# Substitutions in a minibinder against a thioredoxin-like protein

The target is a thioredoxin-like protein from Desulfocapsaceae.

Target sequence: MSSIKWQTTLGYAEDSAIATRKPILLYFHDKNCIGCREMDKKTMASEEVVNFVNDHLIGLLIDSESKEAYDEYNTIWTPTLIVLDFHGREIQKTVGFHGPDSFLARMLLGTAKVYFAVGEYDAANVQFKKLMEKYPNSTTLPEAIFYHGINGYKQHNDPAALRRACEHLGEKYPESSWAKRATPYANL

Starting binder sequence: MRPFAEMSDEELARHPVHAYARRLARLMARRHGVSSEDLDRLMAEIPRPTAAPESFWGEPDDGAGGARQQQLRERTEELGRVLFERLMRLRAAQ

Every structure described here is a computed model of binder and target together, and every binding outcome is a prediction from such models rather than a measurement.

1. The starting binder serves as the template, the design against which each mutant is compared until one surpasses it. L27→F enlarges a side chain in the binder's second helix that rests against target D71 and N74. The mutant comes out behind in the prediction. F27 keeps N74 but loses D71, while binder Y20 gains contact with target I76. The rigid ring may fit this spot less readily than leucine does, and the template keeps L27.

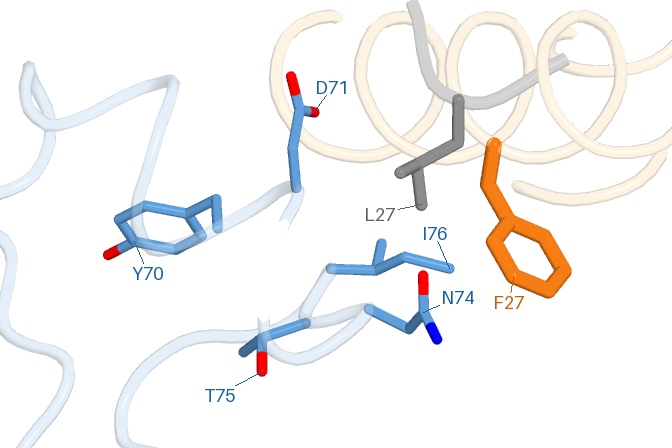
L27→F beside target Y70, D71, N74, T75 and I76, with the old side chain in gray, the new one in orange and target residues in blue. Here and below, any dashes link polar atoms that lie close in one sampled model; only those that persist from model to model count as bonds in the text.

2. E59→L replaces a loop glutamate of the binder that hydrogen-bonds to target S102. Predicted binding is essentially unchanged. Leucine cannot make that bond and only grazes target F97. The bond probably contributes little, as is common where water can substitute for a polar partner. The substitution is not retained.

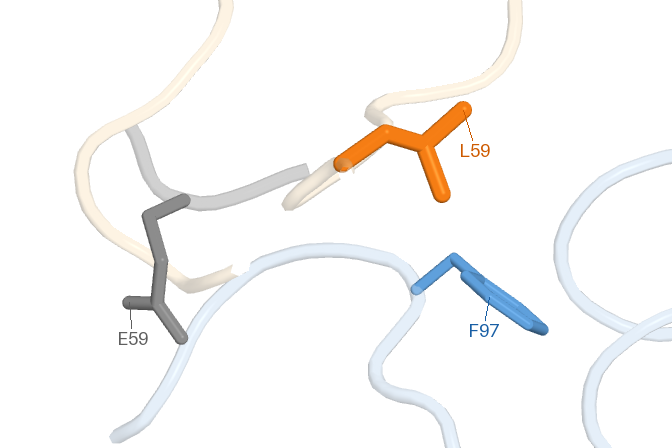
E59→L near target F97, with the earlier binder superimposed on the mutant's pose.

3. In the binder's fourth helix, R73 lies against target W77, and R73→Q shortens it and removes its charge. The mutant comes out about level with the template in the prediction. Q73 still meets the tryptophan, suggesting that this contact does not depend on a positive charge. R73 stays.

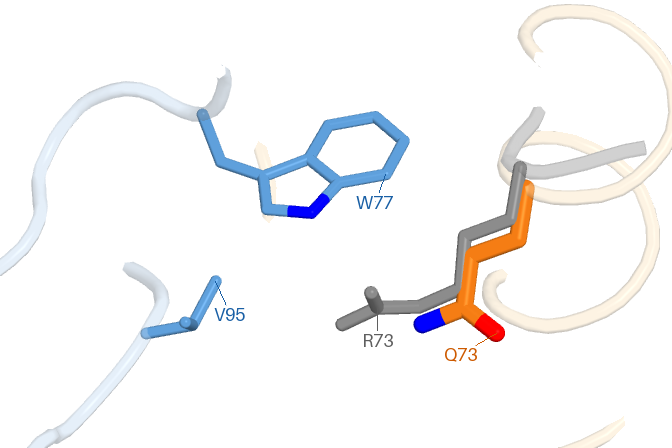
R73→Q with target W77 and V95.

4. R23→M alters a residue of the binder's second helix that lies along target Y70 and I76 and hydrogen-bonds to the I76 backbone. Predicted binding is greatly reduced. Methionine preserves the contacts with both residues but loses the hydrogen bond. Nearby, binder R30 no longer rests against target D71, and binder R31 gains a bond to target N74. A long nonpolar chain seems able to imitate arginine's stem but not the work of its polar tip, so R23 is kept.

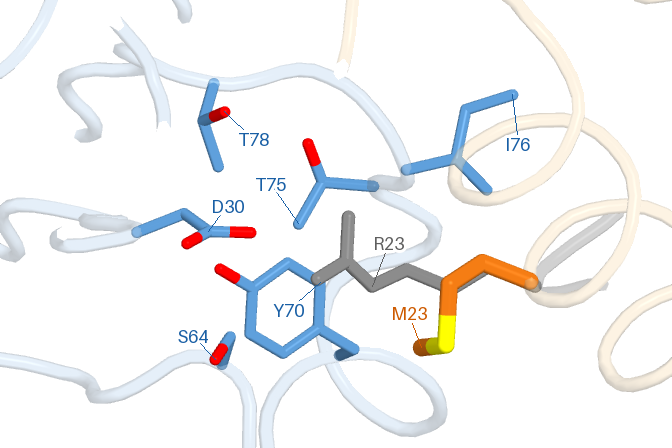
R23→M among target D30, S64, Y70, T75, I76 and T78.

5. D40→E adds a methylene group to an acidic residue in the binder's third helix that only brushes target K67. The substitution is expected neither to help nor to hurt. E40 reaches far enough to lie against the lysine, but no salt bridge appears. Closer contact with a flexible side chain apparently offers little by itself, and the template retains D40.

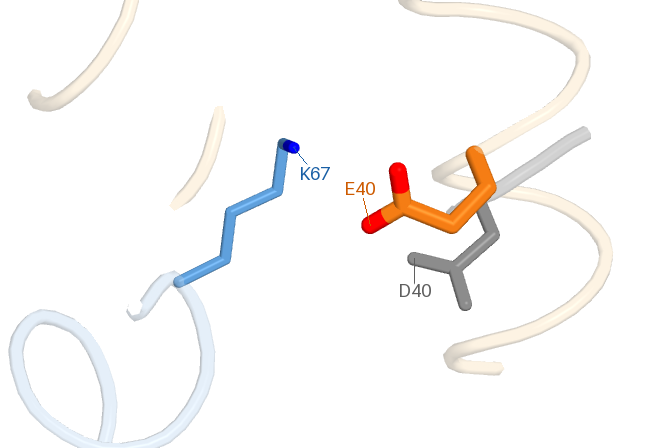
D40→E next to target K67.

6. R23→Y puts an aromatic ring in place of the binder arginine that contacts target Y70 and I76 and bonds to the I76 backbone. This mutant falls far behind in the prediction. Its placement on the target is too uncertain for new contacts to be assigned. Tyrosine can donate a hydrogen bond, but it probably cannot reproduce the reach and geometry of the charged arginine. The substitution is discarded.

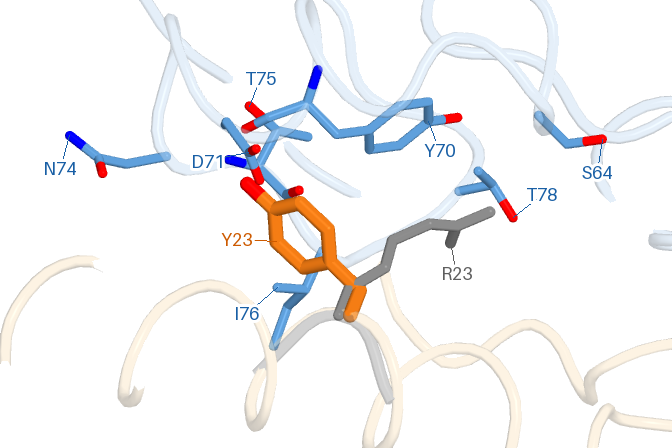
R23→Y superimposed on the template's pose, with target S64, Y70, D71, N74, T75, I76 and T78.

7. Binder R48, in a loop, forms a salt bridge with target E65, and R48→H replaces it with a shorter, largely neutral residue. Predicted binding stays about the same. H48 makes no lasting contact with the target, so the bridge appears dispensable. The attraction within such a pair may be mostly offset by the cost of drawing both charges away from water. The template is left as it is.

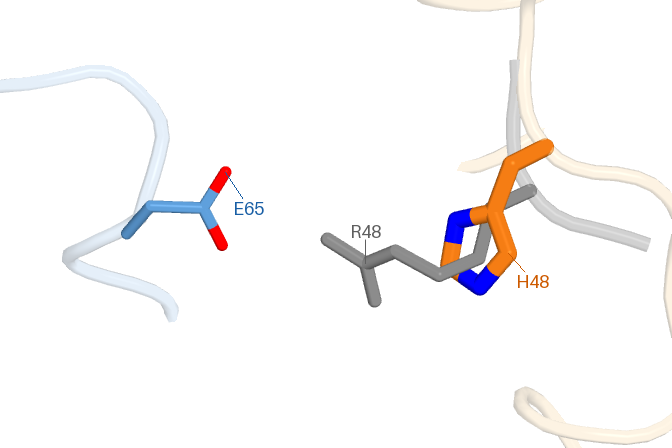
R48→H with target E65.

8. R23→D reverses the charge of the binder residue that lies against target Y70 and I76 and bonds to the latter's backbone. The substitution is expected to hurt severely. The model offers no reliable arrangement of the complex, so the explanation rests on general chemistry. Aspartate is too short to supply arginine's packing surface, and its carboxylate cannot donate a hydrogen bond to a backbone carbonyl. Arginine remains in place.

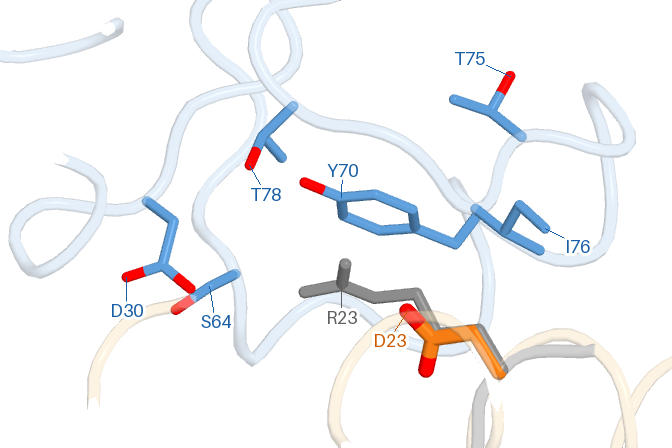
R23→D overlaid on the template's pose, with target D30, S64, Y70, T75, I76 and T78.

9. S55→E lengthens and charges a binder loop residue that hydrogen-bonds to the backbone of target I34 and G35, at the start of a helix. Predicted binding is reduced. E55 loses those bonds and barely reaches either residue. Binder W57 also loses contact with target G35, and the positive charges of binder R26 and target K67 come close together. A small hydroxyl probably lets the loop approach the target backbone in a way that glutamate does not. S55 is kept.

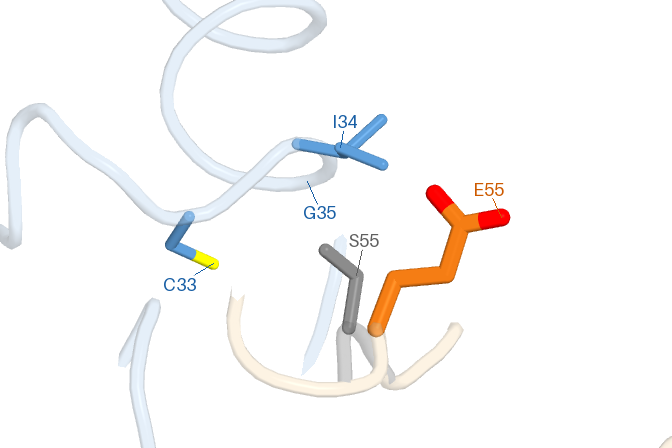
S55→E beside target C33, I34 and G35.

10. With R23→I, a branched hydrocarbon replaces the binder arginine that meets target Y70 and I76 and bonds to the I76 backbone. The mutant comes out far behind in the prediction, and its binding mode cannot be established with confidence. Methionine, tyrosine, aspartate and isoleucine differ widely, yet all fare poorly here. The simplest inference is that the site needs length, positive charge and hydrogen-bond donation together, although these mutants do not fully separate the three. The template keeps R23.

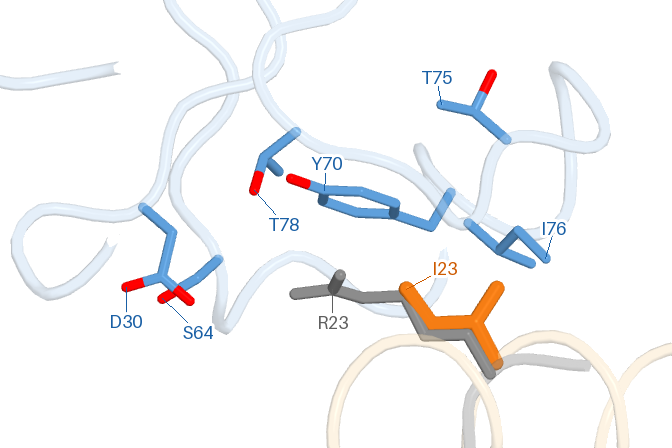
R23→I placed on the template's pose, with target D30, S64, Y70, T75, I76 and T78.

11. P60→D changes a binder loop proline that has no persistent contact with the target. Predicted binding is improved. D60 settles against target T139 and hydrogen-bonds to both its side chain and its backbone. A short carboxylate is well suited to accepting bonds from a neighboring hydroxyl and amide, and it likely gives this part of the loop a new point of attachment. This mutant becomes the template.

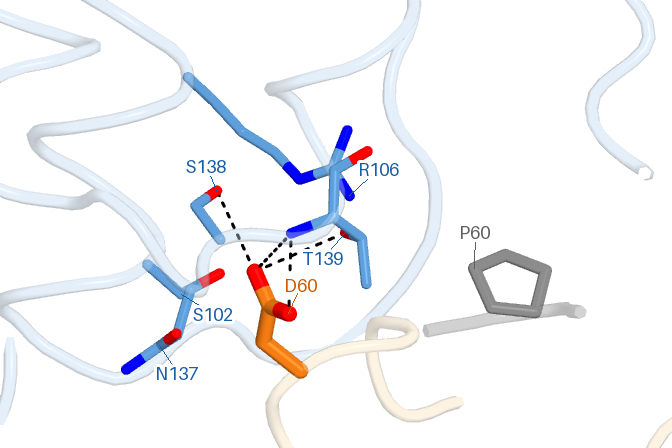
P60→D with target S102, R106, N137, S138 and T139, the earlier binder superimposed on the mutant's pose.

12. P53→S replaces a binder loop proline that sits against target N32 and C33. The mutant comes out far ahead in the prediction. S53 keeps the contact with C33 and forms main-chain hydrogen bonds with the backbones of target N32 and I34. Binder S55 also gains a bond to the backbone of target T78. Proline has no amide hydrogen and restricts the chain's shape, so the gain plausibly comes from freeing the backbone to pair with the target, more than from the serine hydroxyl. The template now carries both S53 and D60.

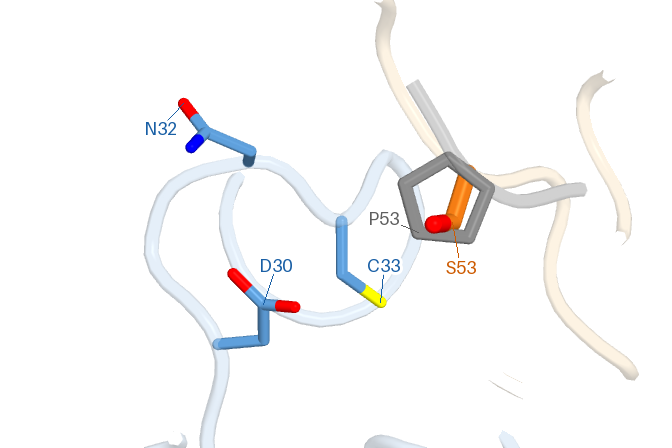
P53→S beside target D30, N32 and C33.

13. L27→F is made in the updated template, where the binder's leucine touches target N74 and I76. Predicted binding is little changed. F27 holds on to N74 and gives up I76. The contacts do not explain why the same substitution is tolerated here but unfavorable in the starting binder. The larger ring offers no advantage in either setting, and L27 stays.

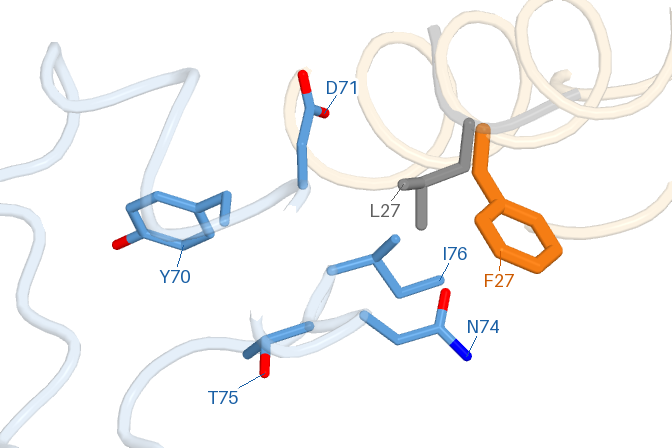
L27→F in the updated template, with target Y70, D71, N74, T75 and I76.

14. R30→N shortens and neutralizes a residue in the binder's second helix that lies against target D71, forms a salt bridge with it and hydrogen-bonds to its backbone. The substitution is expected to hurt. N30 makes only glancing contact with D71, and binder W57 loses its contact with target E38. Unlike R48, this arginine engages both the side chain and the backbone of its partner, which may be why it is harder to replace. R30 is retained.

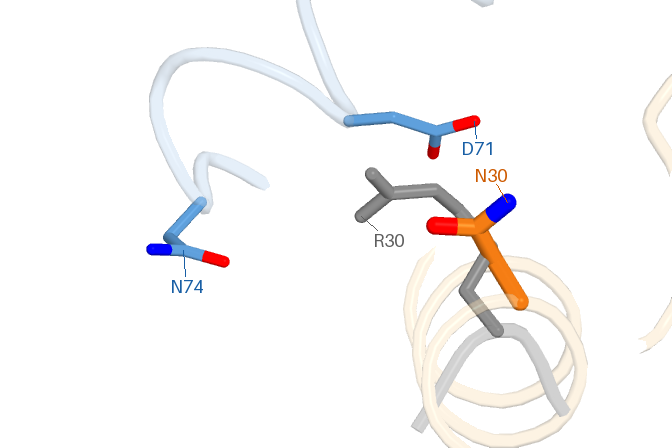
R30→N with target D71 and N74.

15. D60→L exchanges the binder's loop aspartate for a nonpolar residue of similar shape. In the template, D60 rests against target S138 and T139 and bonds to the side chain and backbone of T139. The mutant comes out behind in the prediction. L60 has no consistent contact with the target. The neighboring binder D61 loses its contacts with target F97 and H98 and its bond to the G99 backbone, although binder E59 gains contact with target S102. The carboxylate seems to help position the adjoining loop, and it is kept.

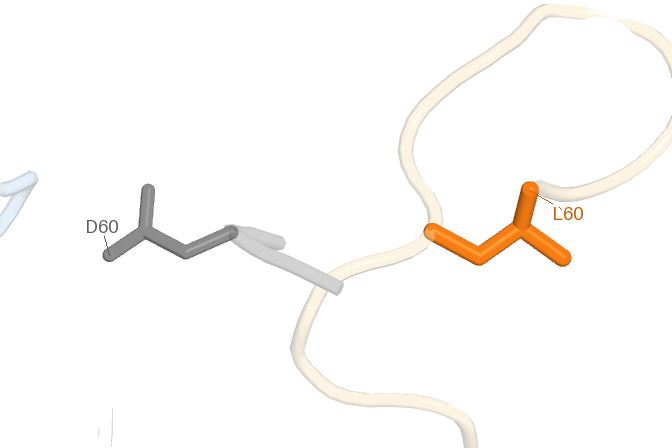
D60→L, with the template superimposed on the mutant's pose and no target residue close enough to be drawn.

16. D60→K puts a long, positive side chain in place of the binder aspartate that touches target S138 and bonds to T139. Predicted binding is reduced. K60 finds no stable partner. Binder E59 gains bonds to target S102 and the F97 backbone, but binder L27 loses target I76, S55 loses its bond to target T78, and D61 loses target F97. Proline, leucine and lysine all trail aspartate at this position, which suggests a need for a short hydrogen-bond acceptor. The template keeps D60.

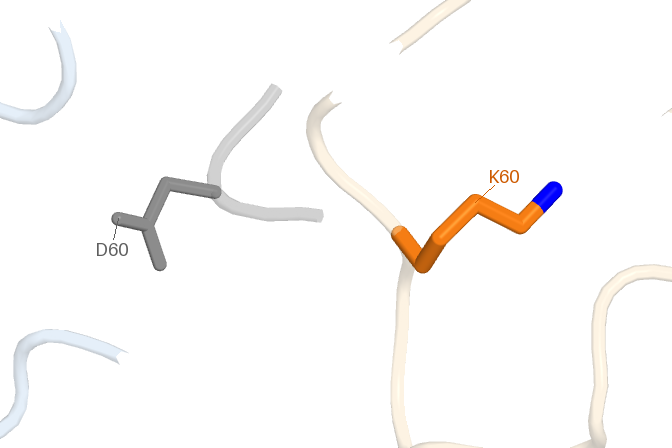
D60→K, with the template overlaid on the mutant's pose and no target residue near enough to be shown.

The best design overall is the mutant from paragraph 12, which carries P53→S and P60→D. It comes out far ahead of the starting binder in the prediction, and its interface is modeled with confidence.

Final binder sequence: MRPFAEMSDEELARHPVHAYARRLARLMARRHGVSSEDLDRLMAEIPRPTAASESFWGEDDDGAGGARQQQLRERTEELGRVLFERLMRLRAAQ

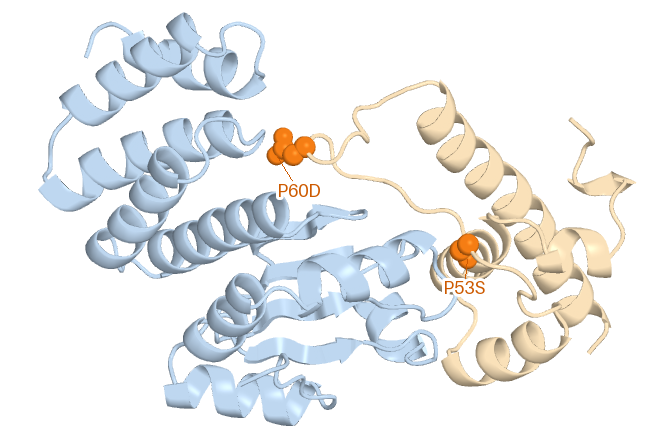
The final complex, with the target in pale blue, the binder in pale orange and the side chains that differ from the start as orange spheres.

The predictions favor a binder that presents arginines from a helix to the target's Y70 to I76 region. Binder R23 is the most sensitive position tested. It lies along target Y70 and I76, bonds to the I76 backbone and, in the final model, forms a salt bridge with target D30. Nonpolar, aromatic and acidic replacements are all strongly disfavored. Binder R30 should keep the reach and charge to engage target D71, and leucine suffices at position 27.

The predictions also favor a loop that hydrogen-bonds closely to the target backbone. This calls for a residue with a free backbone amide, such as serine, at binder position 53, a small hydroxyl at 55, and aspartate at 60 facing target T139. Proline at 53 or 60, glutamate at 55, and leucine or lysine at 60 are best avoided.

In the final model, binder Y20, F56 and W57 provide aromatic contacts around target W77 and F97, and binder R26 pairs with target D71, but no mutant tests these positions. Binder positions 40, 48, 59 and 73 each tolerate the one substitution tried, so an added or lost contact does not by itself imply a change in predicted binding.